# Changing a minibinder against a RidA family protein

The target is a RidA family protein from Actinomycetota.

Target sequence: MISKRFRDASAWQSIAGYSRASRIGQHIAVSGTTADLDSLSPESADSTYAQTLNCLGRGIDAVIDLGGSIEGILRTRMFLAPGSDPAEASRAHAELLGEAAPANTTLFVHSLVGSEFLVEIEIEALVVEEVSK

Starting binder sequence: WLERLARELSALFRSLMEGDPEEALREFEEFRGENLDELLRRLKNASSEEERERAEKLLKQMKHVYRILKYRYIASQRRRRRR

Predicted complex (target, then binder):
């Protein structure tokens, strides 16, 4: 049975003992992920849409690195900070994942770890084998 | 130069997200091809910590934009090819 971990540059992984994503067998789980604000323009840093795109991009990278695919993403969870815009998060989600159409949960939470963050996203994926039809 | 590139990158990304995914990716690849070598030279030859940090952030922004445009293009290709 395959057992793999994907780690990115976030220092929290080593401090708290977790990985950006984990795979056992065909199951992939991506940790709750906030935006890498250094990769956004200053005027985008306060945008729910921009932060959501960034979270999703980082999460999809992790899924693909572990051998998954966008089509194999079967569940997303979006945790919204107070003051964020759910419609903007949904627009970003539809833009990247509308074809895959995963099961989704979107809800407001009391706070995220870091007052600069508007959204945090978990992803679950299943590795699907390519078959003829 | 770095500040101008930052503004151009931000404006371009916003514009490209309104357009056709395949054309957006091609246009961004051209923009990246025109600017990446000079950006890397400035990062390598930075004369201050502040200049190095600005160049590093801009490189991260360029990678982020490229990633989003690619995944958007992949999504559009599945829509076009599949029933």
């Amino acid at each position: 049975m395959i057992s793999k971990r994907f780690r990115d540059a976030s220092a929290w992984q080593s401090i708290a003992g977790y990985s950006r994503a984990s795979r056992i067998g065909q199951h992939i789980a991506v940790s709750g992920t906030t935006a890498d604000l250094d990769s956004l323009s200053p005027e985008s840093a306060d945008s729910t849409y921009a932060q959501t795109l960034n979270c999703l991009g980082r999460g999809i990278d992790a899924v693909i690195d572990l051998g998954g695919s966008i089509e194999g993403i079967l569940r997303t969870r979006m945790f919204l900070a107070p003051g964020s815009d759910p419609a903007e998060a949904s627009r970003a989600h539809a833009e990247l994942l509308g074809e895959a159409a995963p099961a989704n949960t979107t809800l407001f939470v009391h706070s995220l770890v870091g007052s600069e963050f508007l959204v945090e996203i978990e992803i679950e994926a299943l590795v699907v084998e390519e078959v003829s039809k | 130069w770095l500040e101008r590139l930052a503004r151009e990158l931000s404006a371009l990304f916003r514009s490209l997200m309104e357009g056709d995914p395949e054309e957006a990716l091609r246009e961004f690849e051209e923009f990246r091809g025109e600017n990446l070598d000079e950006l890397l030279r400035r990062l390598k030859n930075a004369s201050s910590e502040e200049e190095r940090e600005r160049a590093e952030k801009l490189l991260k922004q360029m990678k982020h934009v490229y990633r989003i445009l690619k995944y958007r293009y992949i999504a559009s290709q599945r829509r076009r090819r599949r029933r």

All structures and binding changes described here are a computational model's predictions, not experimental observations.

## Valine in place of His64

The first variant put valine in place of His64, in the binder's third helix. The histidine lay against the target's Leu40 and Asn54 and hydrogen-bonded to Asn54. With valine introduced, predicted affinity fell sharply, and the starting binder remained the working design.

The model could no longer place the binder with confidence. Valine is short and cannot hydrogen-bond through its side chain, so it may have lacked both the reach and the polarity for this spot.

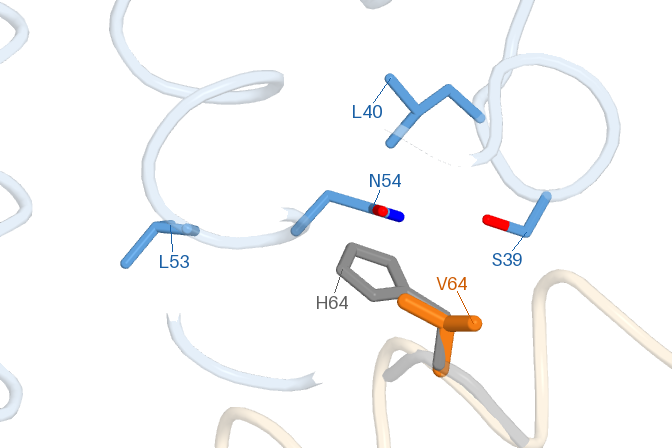
Valine in place of His64 near the target's Leu40 and Asn54, with the old side chain gray, the new one orange and target residues blue. Here and below, any dashes link polar atoms that lie close in one sampled model; a bond that most other predictions lack is treated as absent in the text.

## Leucine in place of Arg67

A turn along, binder Arg67 rested on the target's Gly57, Arg58 and Asp61, forming a salt bridge with Asp61. If leucine took its place, the model indicated, binding would be severely compromised, so arginine stayed.

No reliable bound arrangement emerged. Leucine offers an aspartate no opposite charge, which probably mattered here.

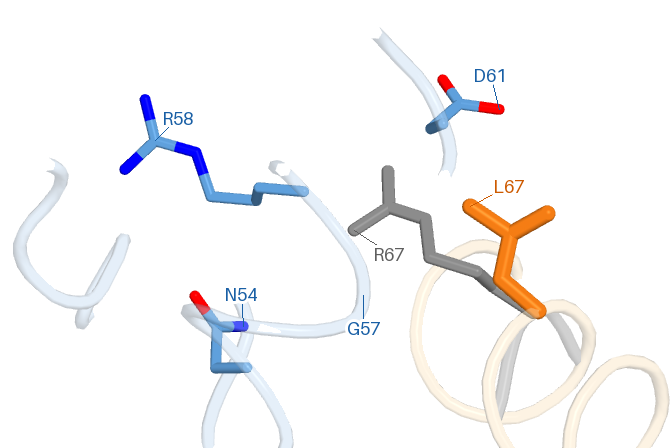
Leucine in place of Arg67, with the target's Gly57, Arg58 and Asp61.

## Glutamine in place of Arg72

Arg72, also in the binder's third helix, packed against the target's Glu95 and made a salt bridge with it. Carrying glutamine there, the binder was predicted to bind worse than the working design, and the change was dropped.

Glutamine only grazed the target's Glu95 and Leu96, and binder Met17 lost contact with Glu95. A shorter, neutral side chain seemed a poor partner for that glutamate.

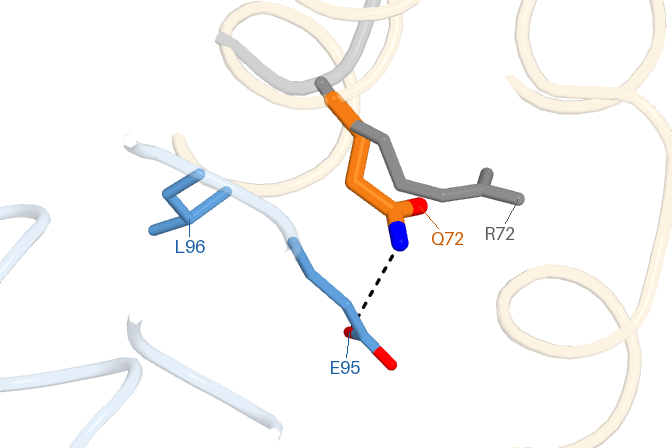
Glutamine in place of Arg72, with the target's Glu95 and Leu96.

## Phenylalanine in place of Tyr71

Binder Tyr71 spread across the target's Gly57, Ile60, Asp61, Ile64 and Ile70, and hydrogen-bonded to Asp61. Here phenylalanine lowered predicted binding, and tyrosine was retained.

The ring covered the same residues but, lacking a hydroxyl, made no hydrogen bond. That was the visible difference, though it does not prove that this position needs the bond.

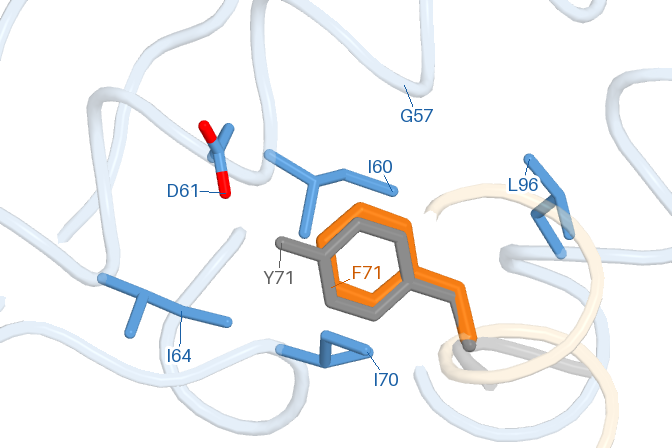
Phenylalanine in place of Tyr71, with the target's Ile60, Asp61, Ile64 and Ile70.

## Isoleucine in place of Arg78

Late in the third helix, binder Arg78 touched the target's Glu71 and Glu99, with a salt bridge to Glu71. For this binder, isoleucine helped predicted binding, and it joined the working design.

Isoleucine kept both neighbors and added the target's Ile70. Binder Arg81 took over the salt bridge to Glu71, while His64 gained contact with the target's Ser39. The likely benefit was extra hydrophobic packing without leaving the glutamate unpaired.

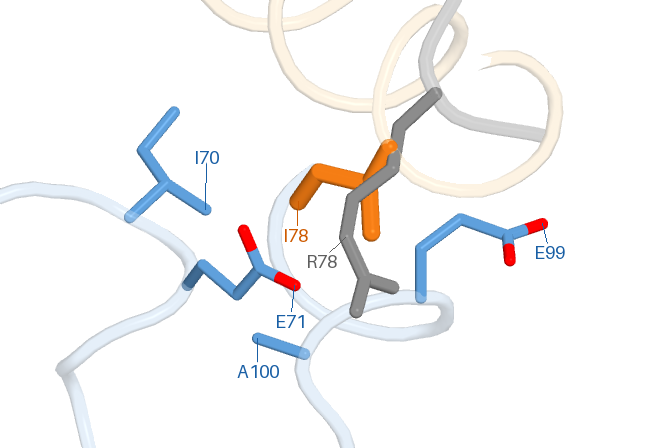
Isoleucine in place of Arg78, with the target's Ile70, Glu71 and Glu99.

## Histidine in place of Tyr71

The next variant put histidine in place of binder Tyr71, the ring spanning the target's isoleucines and Asp61. The model expected this binder to hold the target less well, and the change was discarded.

Histidine still hydrogen-bonded to the target's Asp61 but packed only against Gly57 and Ile60. The salt bridge from binder Lys57 to target Asp38 disappeared, as did the contact from His64 to Ser39. Keeping the hydrogen bond was apparently not enough.

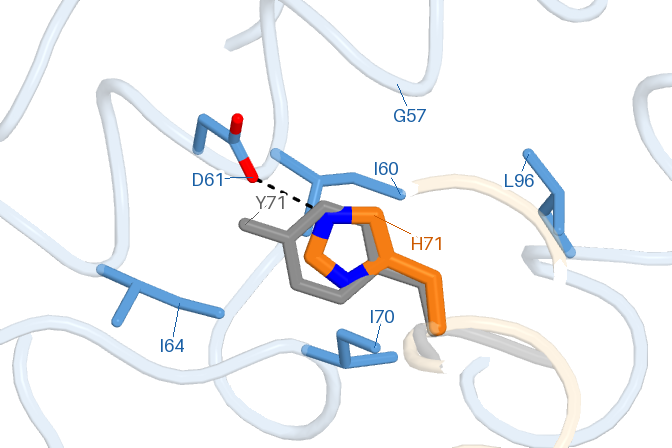
Histidine in place of Tyr71, with the target's Gly57, Ile60 and Asp61.

## Lysine in place of Arg79

Binder Arg79, in the third helix, lay against the target's Glu99 in a salt bridge. With lysine introduced, computed affinity held steady, and the working design stood.

Lysine touched Glu99 without bridging to it, and binder Lys57 and Lys60 stopped packing on the target's Asp38 and Ser39, respectively. These contacts seemed to contribute little.

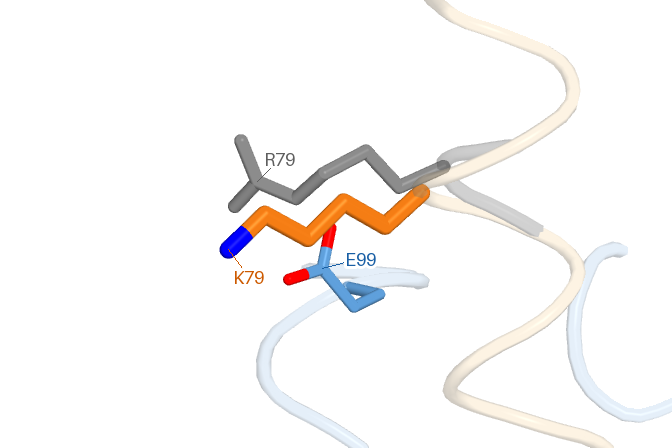
Lysine in place of Arg79, with the target's Glu99.

## Serine in place of Arg72

This variant put serine in place of binder Arg72, the partner of the target's Glu95. Binding would probably be badly compromised, according to the model, so arginine remained.

Serine merely brushed the target's Leu96. Binder Met17 came away from Glu95, and binder Ile68 from Leu96. Together with the glutamine result, this suggested that reach and positive charge both mattered, with the smaller replacement costing more.

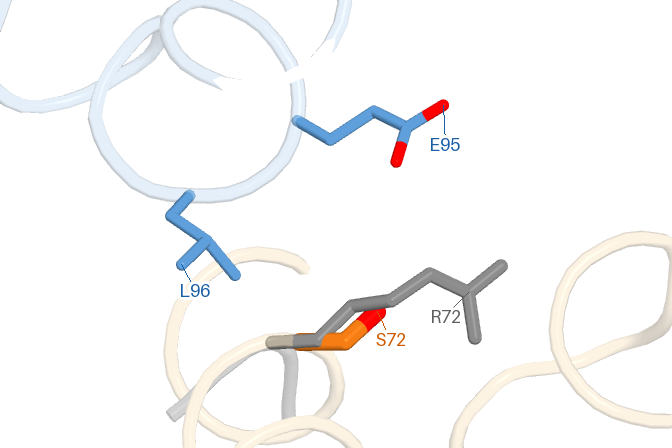
Serine in place of Arg72, with the target's Glu95 and Leu96.

## Phenylalanine in place of Arg54

Arg54, early in the binder's third helix, had no lasting contact with the target. Carrying phenylalanine there, the binder was predicted to bind like the working design, and the change was not kept.

The ring found no partner either, presumably being too far from the target.

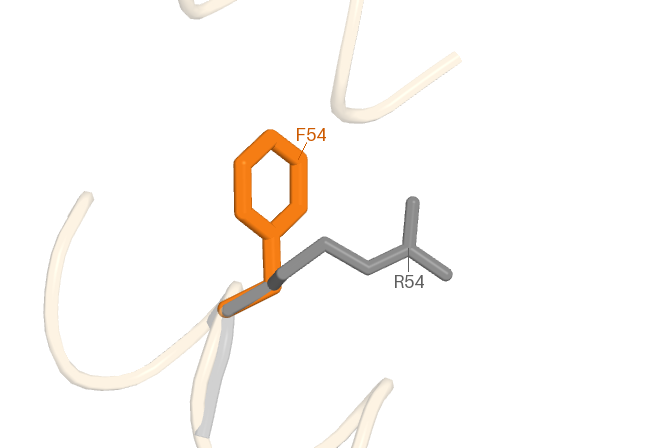
Phenylalanine in place of Arg54, with no target residue close enough to draw.

## Histidine in place of Tyr66

Binder Tyr66 sat in the same helix without steadily touching the target. Here histidine left predicted binding level, and tyrosine stayed.

Histidine was equally detached, suggesting that this position faced away from the interface.

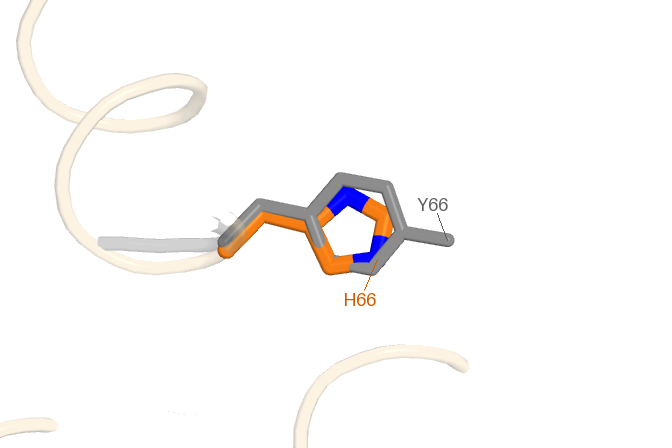
Histidine in place of Tyr66, with no target residue near enough to show.

## Leucine in place of Tyr71

Leucine next replaced binder Tyr71, which packed on the target's isoleucines and hydrogen-bonded to Asp61. For this binder, the change was roughly neutral in the prediction and was not adopted.

Leucine touched only the target's Gly57 and Ile60, with no hydrogen bond, and binder Lys57 lost its hold on Asp38. The contacts do not explain why leucine was tolerated when phenylalanine and histidine, which each preserved more, were not.

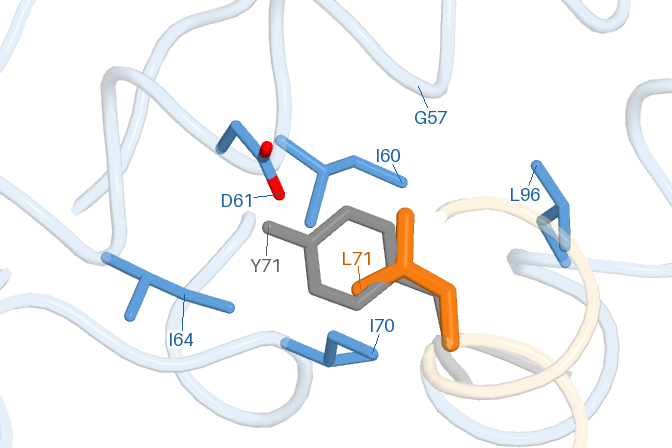
Leucine in place of Tyr71, with the target's Gly57, Ile60 and Asp61.

## Glutamine in place of Arg14

In the binder's first helix, Arg14 formed a salt bridge with the target's Glu43. With glutamine there, the binder was expected to bind about equally well, and arginine was left in place.

Glutamine made no persistent contact. The bridge was probably peripheral, and water-exposed charge pairs often add little.

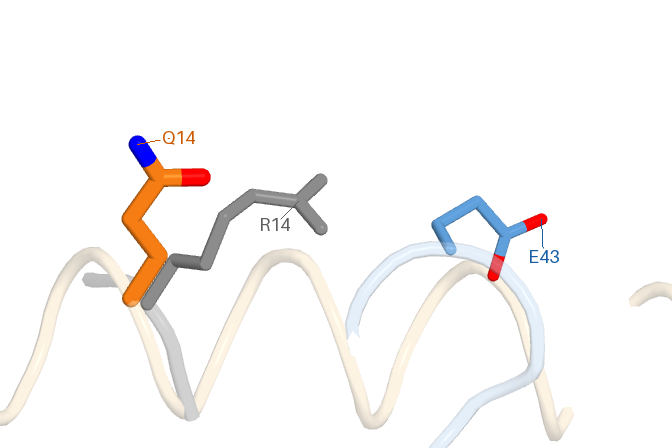
Glutamine in place of Arg14, with the target's Glu43.

## Asparagine in place of Ala75

Ala75, in the binder's third helix, only skimmed the target's Ile70, Leu96 and Glu99. With asparagine introduced, predicted affinity rose, and this variant became the working design.

Asparagine packed against the target's Leu96, Leu97 and Glu99 and hydrogen-bonded to the backbone of Glu99 and Ala100. Binder Met17 also reached Leu53, and Ile78 reached Ala100. Binder Lys60 let go of Asp38 and Ser39, and Arg72 stopped packing on Glu95, though their salt bridge survived. The small amide likely filled spare room while satisfying exposed backbone groups.

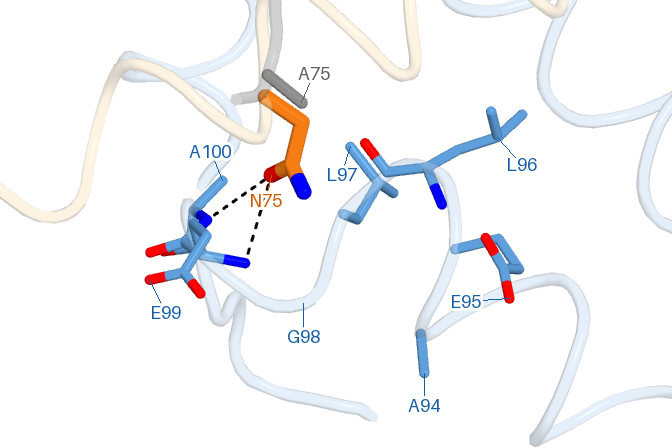
Asparagine in place of Ala75, with the target's Leu96, Leu97, Glu99 and Ala100.

## Lysine in place of Arg79, alongside Asn75

In the updated binder, Arg79 touched the target's Glu99 without a salt bridge. If lysine replaced it, the model suggested, binding would be essentially untouched, so the working design stood.

Lysine lost steady contact, and the salt bridge to the target's Asp38 passed from binder Lys57 to Lys60. Position 79 again seemed to bear little load.

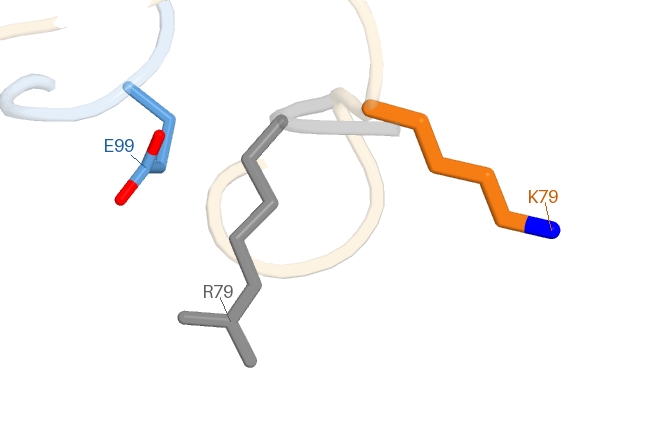
Lysine in place of Arg79, beside the target's Glu99.

## Phenylalanine in place of Leu25

Leu25, in the binder's second helix, had no regular contact with the target. Carrying phenylalanine, the binder was computed to bind much as before, and leucine was retained.

The ring stayed clear of the target too. Binder Lys60 again replaced Lys57 as the partner of Asp38, hinting that either lysine could serve.

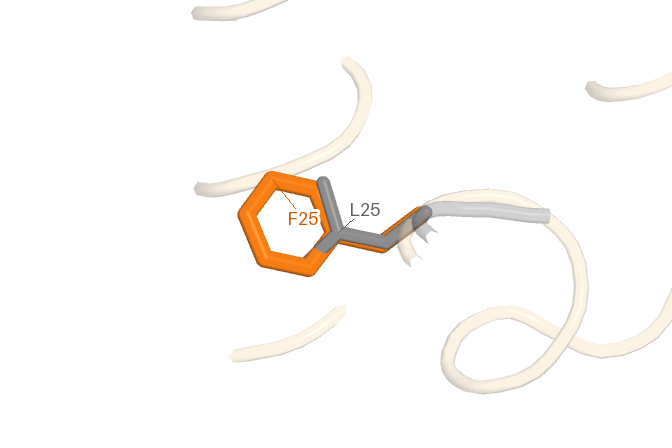
Phenylalanine in place of Leu25, with no target residue within drawing range.

## Valine in place of Ile74

Binder Ile74, in the third helix, leaned on the target's Ile70. Here valine kept predicted binding steady and was not carried forward.

Valine preserved that contact, so a smaller branched hydrophobe apparently sufficed. Binder Ser10 lost its hydrogen bond to the target's Glu43 at no evident cost.

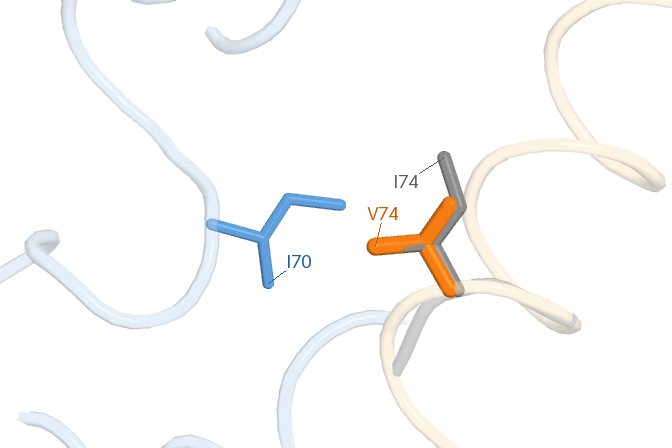
Valine in place of Ile74, with the target's Ile70.

## Histidine in place of Asn75

Binder Asn75 packed on the target's Leu96, Leu97 and Glu99 and bonded to the backbone of Glu99 and Ala100. For this binder, histidine hindered predicted binding, and asparagine stayed.

Histidine added packing on the target's Gly98 and bonded to the backbone of Glu95, Gly98 and Glu99, but not Ala100. Binder Met17 lost Leu53 and Ile78 lost Ala100, while Lys60 regained its bridge to Asp38. The bulkier ring may have disturbed the surrounding fit despite its own extensive contacts.

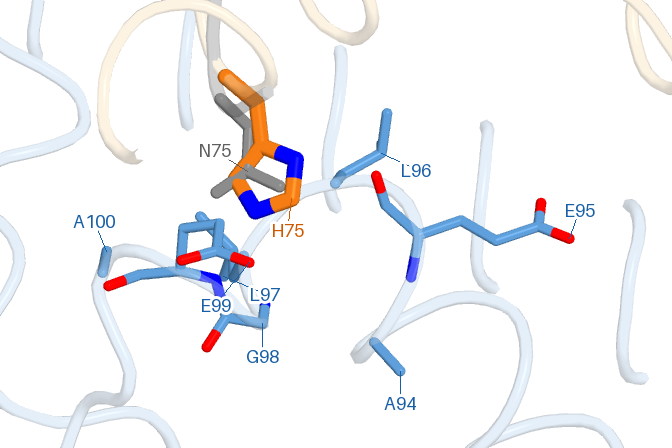
Histidine in place of Asn75, with the target's Glu95, Gly98, Glu99 and Ala100.

## Arginine in place of Lys57

Lys57, in the binder's third helix, packed against the target's Asp38 in a salt bridge. With arginine instead, the binder was expected to bind equally well, and lysine was kept.

Arginine scarcely reached Asp38, but binder Lys60 formed a bridge to it, plausibly compensating.

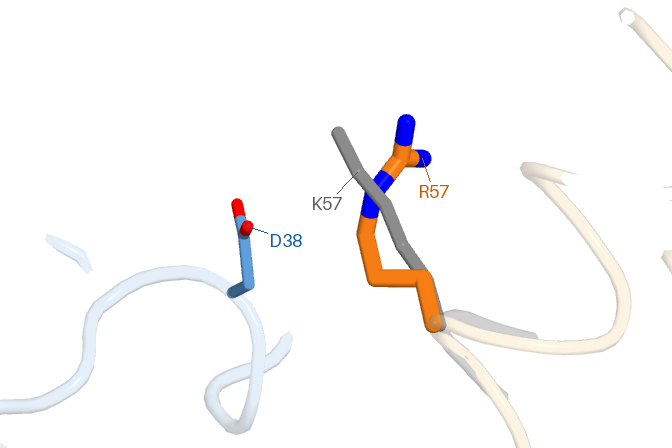
Arginine in place of Lys57, with the target's Asp38.

## The final design

The best design carried isoleucine in place of Arg78 and asparagine in place of Ala75. It was predicted to bind far better than the starting binder, with a confidently modelled interface.

Final binder sequence: WLERLARELSALFRSLMEGDPEEALREFEEFRGENLDELLRRLKNASSEEERERAEKLLKQMKHVYRILKYRYINSQIRRRRR

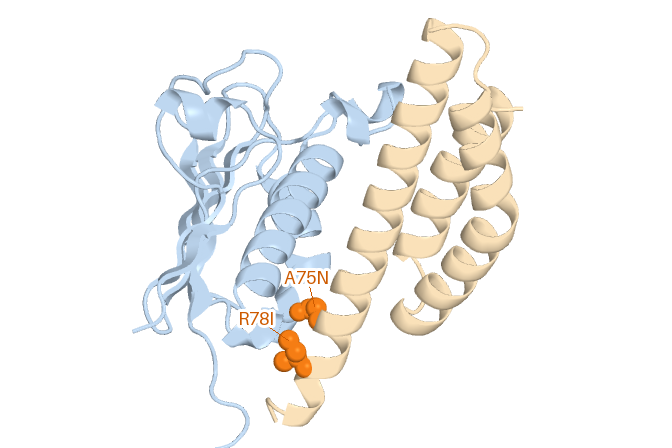
The final complex, with the target pale blue, the binder pale orange and the side chains that differ from the start as orange spheres.

## What this target wants from a binder

The predictions favor an interface carried by the binder's third helix. Histidine at 64 suits the target's Asn54, while arginines at 67 and 72 pair with Asp61 and Glu95. Shorter, uncharged replacements at these positions are the main thing to avoid. At binder position 71, tyrosine or leucine fared better than phenylalanine or histidine.

Farther along, the model prefers asparagine at 75, bonding to the target's Glu99 and Ala100 backbone, over either alanine or the bulkier histidine. It favors hydrophobic isoleucine at 78, with binder Arg81 available to pair with Glu71, and accepts isoleucine or valine at 74 against the target's Ile70. The changes tried at binder positions 14, 57 and 79, and away from the interface at 25, 54 and 66, made little predicted difference.